The target is a DUF1820 family protein from Pseudomonadota, and the sequence shown may be only one of its domains.

Target sequence: MSADDAIYRVQFKTEQHYYDLYVRHVFPADMAGFICLEGFLFHEETQVLIDPRVEKLTAEFGDVSTAFVPYHQIIRIDKVERQGESRIQNAPSSGNPKIKPFPPVL

Starting binder sequence, and the first reference: SNPNSFTAQIHRAMRQKWVEPDPDEFRRQLRRMKRDNPGYFREQARGQLLDLAEFIAEARAEGDAEAVARLERQRRVIEEVVAEPN

The two are predicted to dock like this:
Amino acid sequence: MSADDAIYRVQFKTEQHYYDLYVRHVFPADMAGFICLEGFLFHEETQVLIDPRVEKLTAEFGDVSTAFVPYHQIIRIDKVERQGESRIQNAPSSGNPKIKPFPPVL
Amino acid sequence: SNPNSFTAQIHRAMRQKWVEPDPDEFRRQLRRMKRDNPGYFREQARGQLLDLAEFIAEARAEGDAEAVARLERQRRVIEEVVAEPN
Repeated sequence: MSADDAIYRVQFKTEQHYYDLYVRHVFPADMAGFICLEGFLFHEETQVLIDPRVEKLTAEFGDVSTAFVPYHQIIRIDKVERQGESRIQNAPSSGNPKIKPFPPVL
Repeated sequence: SNPNSFTAQIHRAMRQKWVEPDPDEFRRQLRRMKRDNPGYFREQARGQLLDLAEFIAEARAEGDAEAVARLERQRRVIEEVVAEPN
């Protein structure tokens, strides 16, 4: 009942991109060192304007039922009350993927 | 940071449910990855070794000898493949 309504915000990074996504399910994979993400929740369809970042996310994950993310790429996972805006950003050009992603600037 | 966070819950789940694969099959998979995509292999091996080091330290602090042994076996397989010449 209430567990079926859970929403999780997952932040992870690769060498190329920083991801901030909303999903229905998060759990350890049967493959060592990976987290499963299922039930991707992209931005609501009510927007009039086309957002290129949402289009890129839909292209990458729109047909994905389960994504496997290496646990070491996970920055944080939060159980949230509502869906927010999914985002994808280019990773900082540090040349070495560090575990210190930039926090949002206020 | 939130001490009750789902992140902390997932962290513990990852440690407790870290799958110990058949060592020979795991070794073969790592060798294939190292051969076919050495950059990706290096990144994944480094990340998993950092995760395992943290999990091993936590298991030791809790006195969980079985978990320590299990996690150390998997760490050694990864380290062996990393050390192999290409």

Every structure here was computed, and every verdict on binding came from how well a structure prediction model rated the interface, so nothing was measured.

The first design carried F6I, a mutation in the binder's first helix. If F6I went ahead, the reference would be matched, by prediction, as a binder of the target. Phe6 of the binder had rested against the target's Tyr8, Val26 and Ile77, all on strands. Ile6 kept Tyr8 and Ile77, gave up Val26 and picked up the target's Asp78, while the binder's Ala13 came into contact with the target's Pro28. One nonpolar side chain had replaced another, which probably explains why so little changed. The reference stayed as it was.

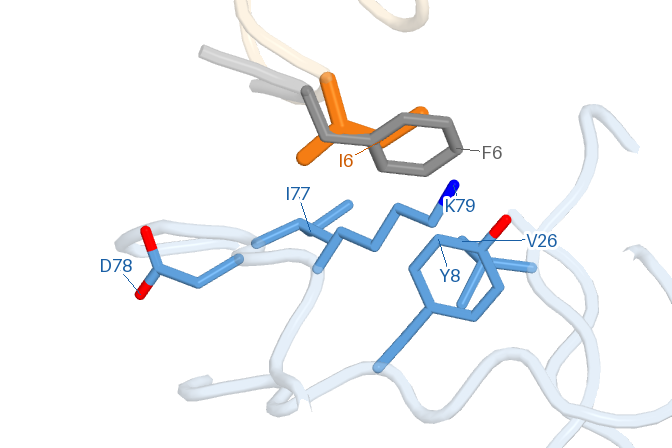
Close-up of F6I, with the old side chain in gray, the new one in orange and the target's Tyr8, Val26, Ile77, Asp78 and Lys79 in blue. The close-ups each come from a single predicted structure, whose polar contacts are dashed; some don't hold up in repeat predictions, and the text doesn't count them.

The next design joined D51L, in the binder's third helix, with Q74E, in its fourth. Judged against the reference, the D51L + Q74E variant's predicted hold on the target was looser. Asp51 had used its side chain to hydrogen-bond to the backbone of the target's His72, and also lay against that residue. Gln74 had only grazed the target's Ala32. The model could not place either new side chain with confidence. Leucine cannot make a side-chain hydrogen bond, so losing that link may have contributed, but the two mutations were never separated. The reference was kept.

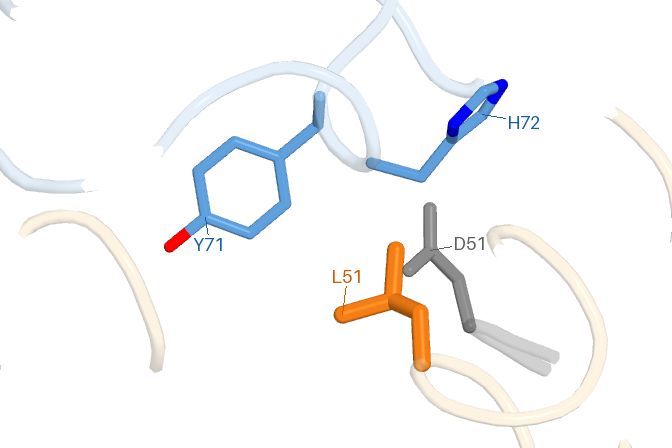
Close-up of D51L beside the target's Tyr71 and His72.

Another design changed Trp18, in the binder's first helix, and Arg46, in its third: W18T + R46T — predicted call: far worse. Trp18 had covered the target's Ala32 and Gly33, two small loop residues. Arg46 had made no lasting contact with the target. Thr18 had no dependable position in the model, and neither did Thr46. Threonine is much smaller than tryptophan and has no aromatic ring, so lost coverage of the loop is a likely reason, though the pair was tested only together. The reference did not change.

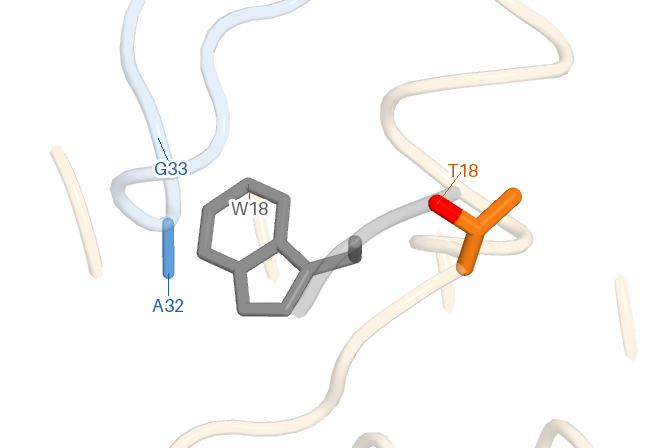
Close-up of W18T near the target's Ala32 and Gly33, with the variant laid onto the earlier design's pose.

The following design paired T7H, in the first helix, with G47T, in the third. There was reason to expect that T7H + G47T made binding to the target weaker. Thr7 had held the target's Ile77 in two ways: its backbone hydrogen-bonded to the backbone of Ile77, and its side chain hydrogen-bonded to that same backbone. Gly47 had only brushed the target's His72. Neither replacement settled into a trustworthy pose. Histidine is bulkier than threonine and may have disturbed this close contact, but the effect of G47T cannot be separated out. The reference carried on unchanged.

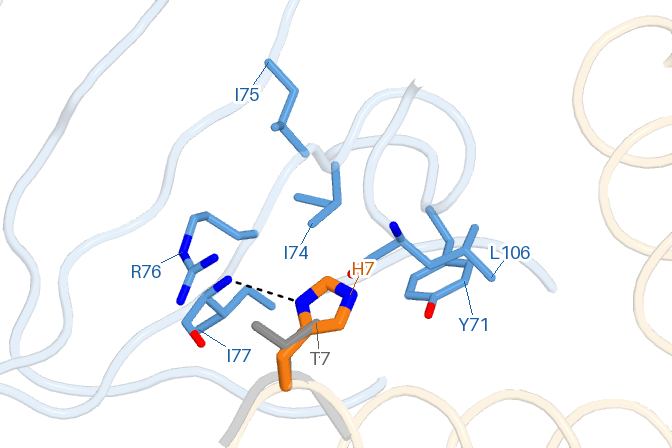
Close-up of T7H at the target's Ile77, with nearby target residues Tyr71, Ile74, Ile75, Arg76 and Leu106.

Position 6 came up again in a design with F6D and G47A. If F6D + G47A went ahead, the reference would remain, by prediction, the better binder of the target. Phe6 had sat on the target's Tyr8, Val26 and Ile77, and Gly47 had skimmed the target's His72. The model gave no reliable placement for Asp6 or Ala47. Aspartate brings a negative charge to a spot where phenylalanine had met largely nonpolar neighbors, a plausible source of the loss, though G47A may have played a part. The reference held.

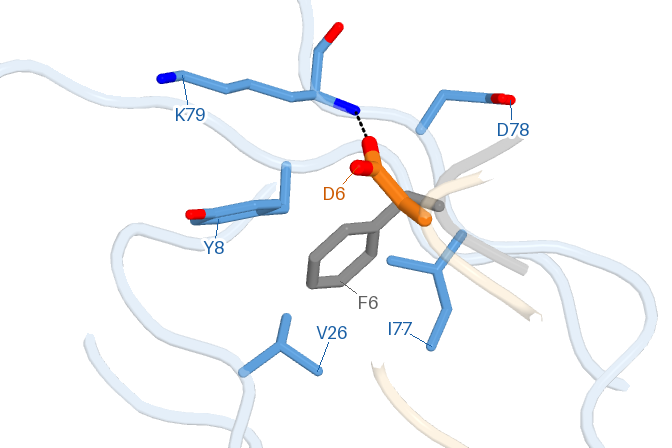
Close-up of F6D facing the target's Tyr8, Val26, Ile77, Asp78 and Lys79.

One design altered two first-helix positions, with H11I and V19Y. Judged against the reference, the H11I + V19Y variant's predicted hold on the target was much looser. His11 had hydrogen-bonded to the target's Tyr71, while Val19 had made only slight contact with the target's Ala32. Neither new side chain could be placed with confidence. Isoleucine's side chain cannot hydrogen-bond, so the link to Tyr71 could not have survived in that form. Whether this or the larger Tyr19 did more harm is unknown. The reference stayed in place.

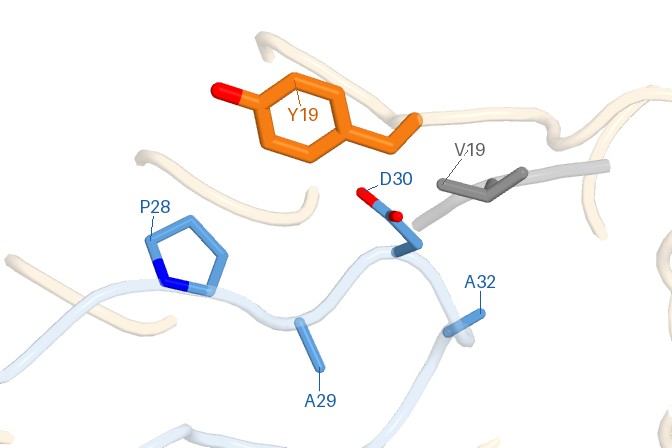
Close-up of V19Y near the target's Pro28, Ala29, Asp30 and Ala32.

A further design made one mutation at position 6: F6L — predicted call: worse. In the reference, Phe6 still lay against the target's Tyr8, Val26 and Ile77. Leu6 had no pose the model could stand behind. Leucine is nonpolar, as isoleucine is, yet Ile6 had come out about level, so nonpolar character alone does not account for this result. The contacts do not show what does. The reference was retained.

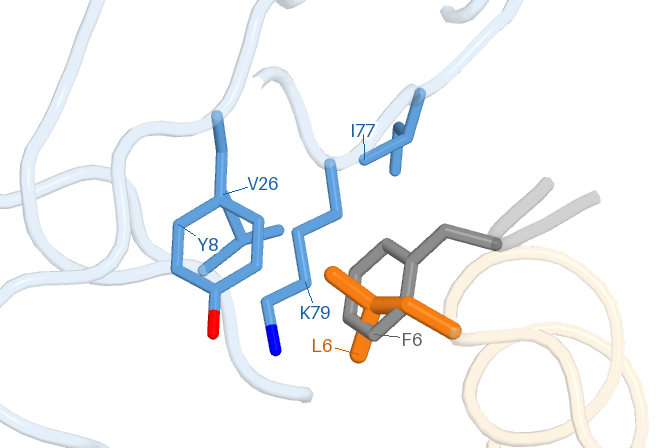
Close-up of F6L by the target's Tyr8, Val26, Ile77 and Lys79.

Gln74, in the binder's fourth helix, was the site of the next mutation, Q74N. There was reason to expect that Q74N made binding to the target much stronger. Gln74 had barely met the target's Ala32, and Asn74 made no steady contact with the target at all. The binder's Ile10 also lost some of its packing against the target's Ile77. Asparagine has the same amide group as glutamine on a shorter side chain, but nothing in the contacts explains so large a predicted gain. This design became the new reference, so Asn74 was carried forward.

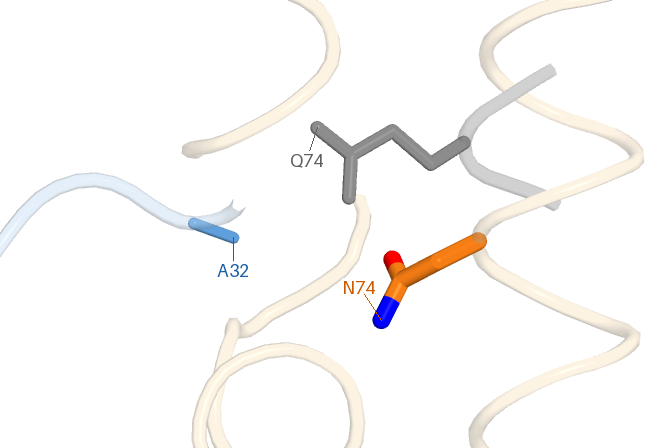
Close-up of Q74N near the target's Ala32.

Built on that reference, a design combined A13Q and W18F, both in the first helix. If A13Q + W18F went ahead, the reference would be matched, by prediction, as a binder of the target. Ala13 had just touched the target's Pro28, and Gln13 packed against it more fully. Phe18 covered the target's Ala32 and Gly33, as Trp18 had. The binder's Lys17 also packed on Ala32, and its Gln48 hydrogen-bonded to the backbone of Ala32. Phenylalanine is smaller than tryptophan but still aromatic, which may be why it could take over the same surface. The added contacts brought no predicted gain, and the reference stood.

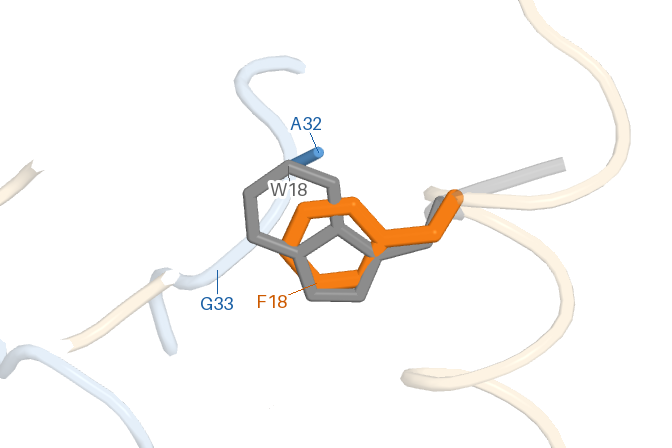
Close-up of W18F on the target's Ala32 and Gly33.

The next design trimmed Ile10, in the first helix, and changed Met33, in the second, through I10V and M33L. Judged against the reference, the I10V + M33L variant's predicted hold on the target was neither firmer nor looser. Ile10 had lightly touched the target's Val26, Ile35, Tyr71 and Ile77, and Val10 kept all of these but Val26. Met33 had grazed the target's Met31, a contact Leu33 did not keep steadily. Both mutations exchanged one nonpolar side chain for another, and the contacts at stake were slight, which fits the small effect. The reference was unchanged.

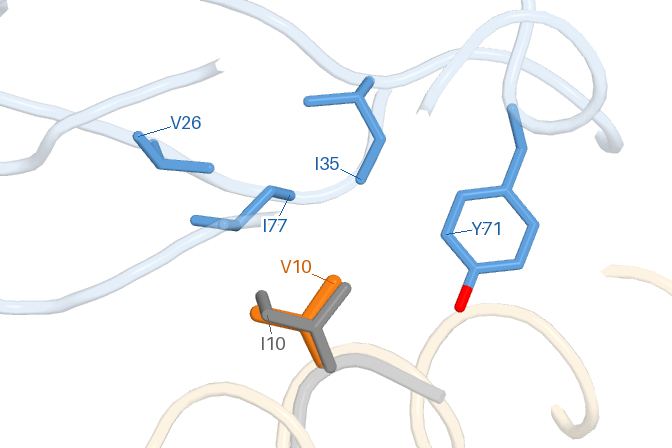
Close-up of I10V among the target's Val26, Ile35, Tyr71 and Ile77.

A design then tried proline near the start of the first helix: F6P — predicted call: worse. Phe6 had packed on the target's Tyr8, Val26 and Ile77. Pro6 kept Tyr8 and added the target's Lys79, but no longer packed on Val26 or Ile77. Nearby, the binder's Ile10 moved onto Val26 and Ile77, and its Ala13 onto the target's Pro28. Proline is smaller than phenylalanine and lacks its aromatic ring, so the neighbors may have made up only part of what was lost. The reference remained.

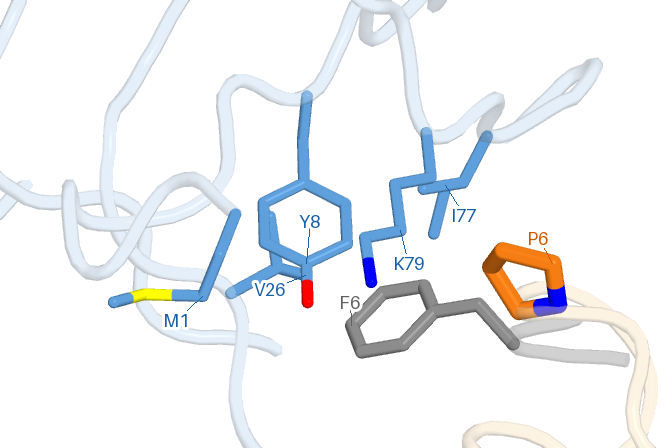
Close-up of F6P near the target's Met1, Tyr8, Val26, Ile77 and Lys79.

The next design changed Lys17, in the first helix, and Phe55, in the third, with K17G and F55H. There was reason to expect that K17G + F55H made binding to the target far weaker. Lys17 had packed on the target's Pro28, and Phe55 on the target's Tyr71. The model could place neither replacement with confidence. Glycine has no side chain to cover Pro28, and histidine is more polar than phenylalanine, so either contact could have suffered. Their shares cannot be told apart. The reference was kept.

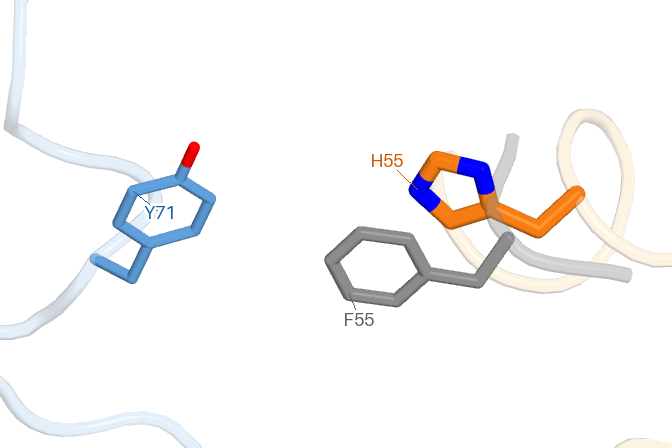
Close-up of F55H near the target's Tyr71, with the variant laid onto the earlier design's pose.

Two neighboring first-helix positions changed together in a design with I10V and H11Y. If I10V + H11Y went ahead, the reference would remain, by prediction, much the better binder of the target. Ile10 had touched the target's Val26, Ile35, Tyr71 and Ile77 only lightly, while His11 had hydrogen-bonded to Tyr71. Neither Val10 nor Tyr11 had a dependable pose. Since I10V had cost nothing noticeable alongside M33L, suspicion falls on the bulkier Tyr11, though no design tested it alone. The reference did not move.

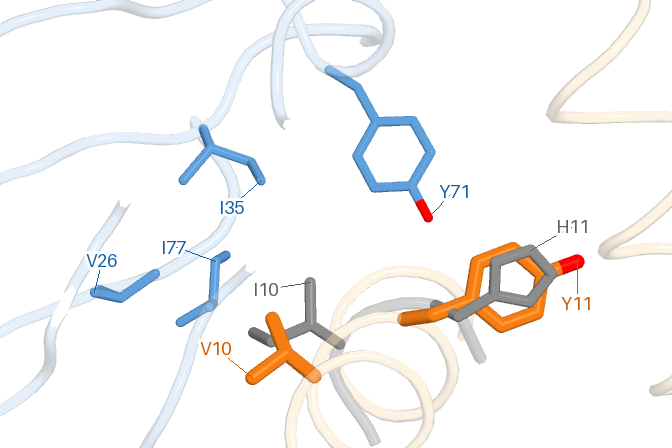
Close-up of I10V and H11Y by the target's Val26, Ile35, Tyr71 and Ile77.

The following design joined P21A, in a binder loop, with A59S, in the third helix. Judged against the reference, the P21A + A59S variant's predicted hold on the target was firmer. Residue 21 barely met the target's Ala32 either before or after the mutation, and residue 59 made no steady contact in either form. The difference appeared in the binder's second helix, where Gln29, Leu30 and Met33 all came to pack on the target's Met31. That added, mostly nonpolar contact may underlie the gain, but which mutation brought it about is unclear. Ala21 and Ser59 joined Asn74 in the new reference.

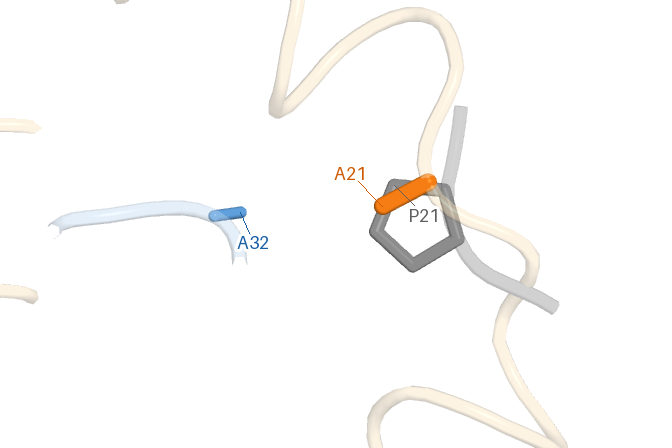
Close-up of P21A near the target's Ala32.

Two positions seen before returned in a design with F6P and W18F: F6P + W18F — predicted call: better. Pro6 packed on the target's Tyr8, Ile77, Asp78 and Lys79, where Phe6 had met Tyr8, Val26 and Ile77. Phe18 covered the target's Ala32 and Gly33 just as Trp18 had. The binder's Ile10 gained packing on the target's Ile35 and Tyr71. Its Met14 moved from the target's Pro28 to Ala32, and Asp51 lost its hydrogen bond to the backbone of the target's His72. The broader contact at position 6 may have helped. F6P alone had fared worse in an earlier reference, so its value seems to depend on Phe18, on the mutations added since, or on both. This design became the reference, with Pro6 and Phe18 carried forward.

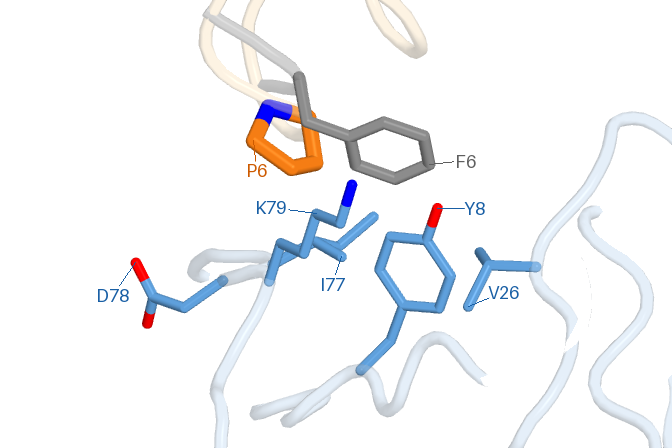
Close-up of F6P on the target's Tyr8, Val26, Ile77, Asp78 and Lys79.

From there, a design paired Q29L, in the second helix, with Q44R, in the third. There was reason to expect that Q29L + Q44R made binding to the target weaker. Leu29 still packed on the target's Met31, as Gln29 had. Gln44 had packed on the target's Pro70 and hydrogen-bonded to its His72, whereas Arg44 lay on the target's Phe34 instead. The binder's Leu30 lost its contact with Met31, while Ile10 gained one with the target's Phe27. Arginine is longer than glutamine and positively charged, and the loss of Gln44's two contacts is a likely factor, though the mutations came as a pair. The reference stayed.

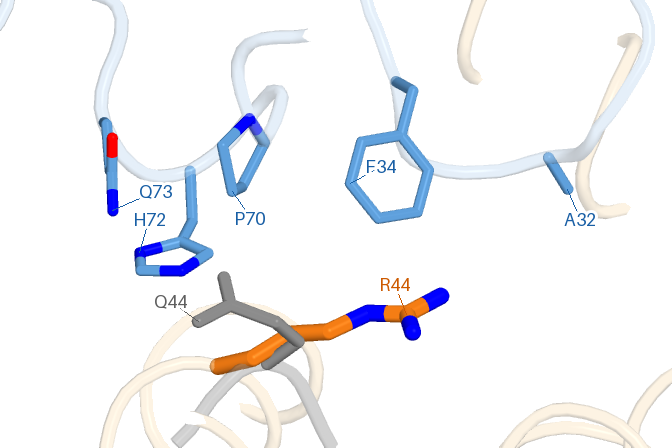
Close-up of Q44R near the target's Ala32, Phe34, Pro70, His72 and Gln73.

Another design combined F18N, in the first helix, with G47T, in the third: F18N + G47T — predicted call: far worse. Phe18 had covered the target's Ala32 and Gly33, but Asn18 only brushed Ala32. Thr47 packed on the target's His72, which Gly47 had barely touched. The binder's Lys17 and Met14 both left Ala32, and its Leu30 left the target's Met31. Met14 picked up the target's Pro28, and the binder's Phe26 moved onto Ala32. Asparagine is polar and has no aromatic ring, so weaker cover over the loop probably outweighed the new contacts. The reference was not replaced.

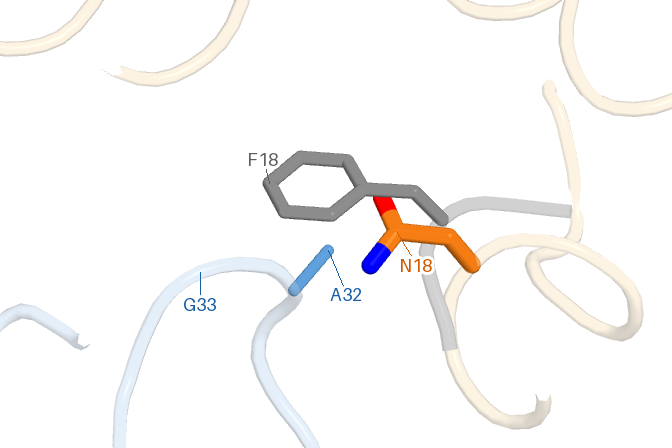
Close-up of F18N near the target's Ala32 and Gly33.

The best design overall was therefore the one that introduced F6P + W18F, which also carried Q74N, P21A and A59S. It was predicted to bind far better than the starting design.

Final binder sequence: SNPNSPTAQIHRAMRQKFVEADPDEFRRQLRRMKRDNPGYFREQARGQLLDLAEFIAESRAEGDAEAVARLERNRRVIEEVVAEPN

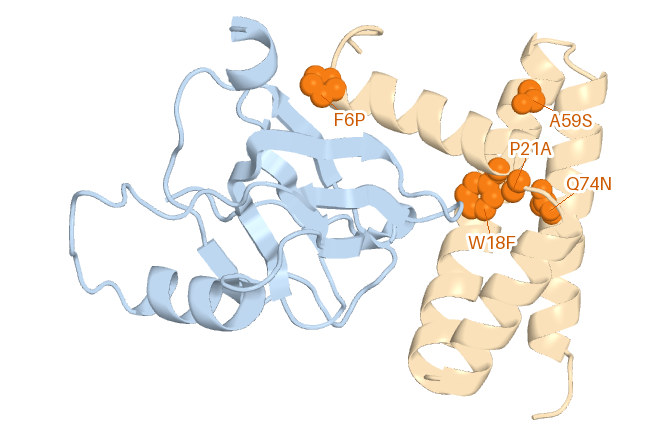
The whole final complex, with the target in pale blue, the binder in pale orange and the side chains that differ from the start as orange spheres.

Taken together, the predictions favor a binder whose first helix carries most of the interface. Position 18 should be a large aromatic residue to cover the target's Ala32 and Gly33: tryptophan and phenylalanine both served, while the designs with threonine or asparagine there fell far behind. Position 11 appears to need histidine for its hydrogen bond to the target's Tyr71, since both designs that replaced it did much worse, though each carried a second mutation. Position 7 is best left as threonine, which holds the backbone of the target's Ile77, with the same caution. Position 10 needs a nonpolar side chain, and valine may do as well as isoleucine.

Position 6 depends on its surroundings. Phenylalanine and isoleucine were about equal at the start, leucine was worse, and proline helped only in the later design that also had Phe18. Aspartate there is best avoided, although it was tested only with a second mutation.

In the third helix, the predictions favor keeping Gln44, for its contacts with the target's Pro70 and His72, and Phe55, which packs on the target's Tyr71. Asp51 also looks worth keeping beside His72. Each of these rests on a single paired design. In the second helix, nonpolar contact with the target's Met31 accompanied one gain, so Leu30 and Met33 are reasonable to retain. The binder's Glu43 still sits near the target's Glu15, a pairing of like charges that no design tested.

Asparagine at position 74 gave a large predicted gain with no contact to explain it. It is a result to keep, but not one from which to draw a general rule.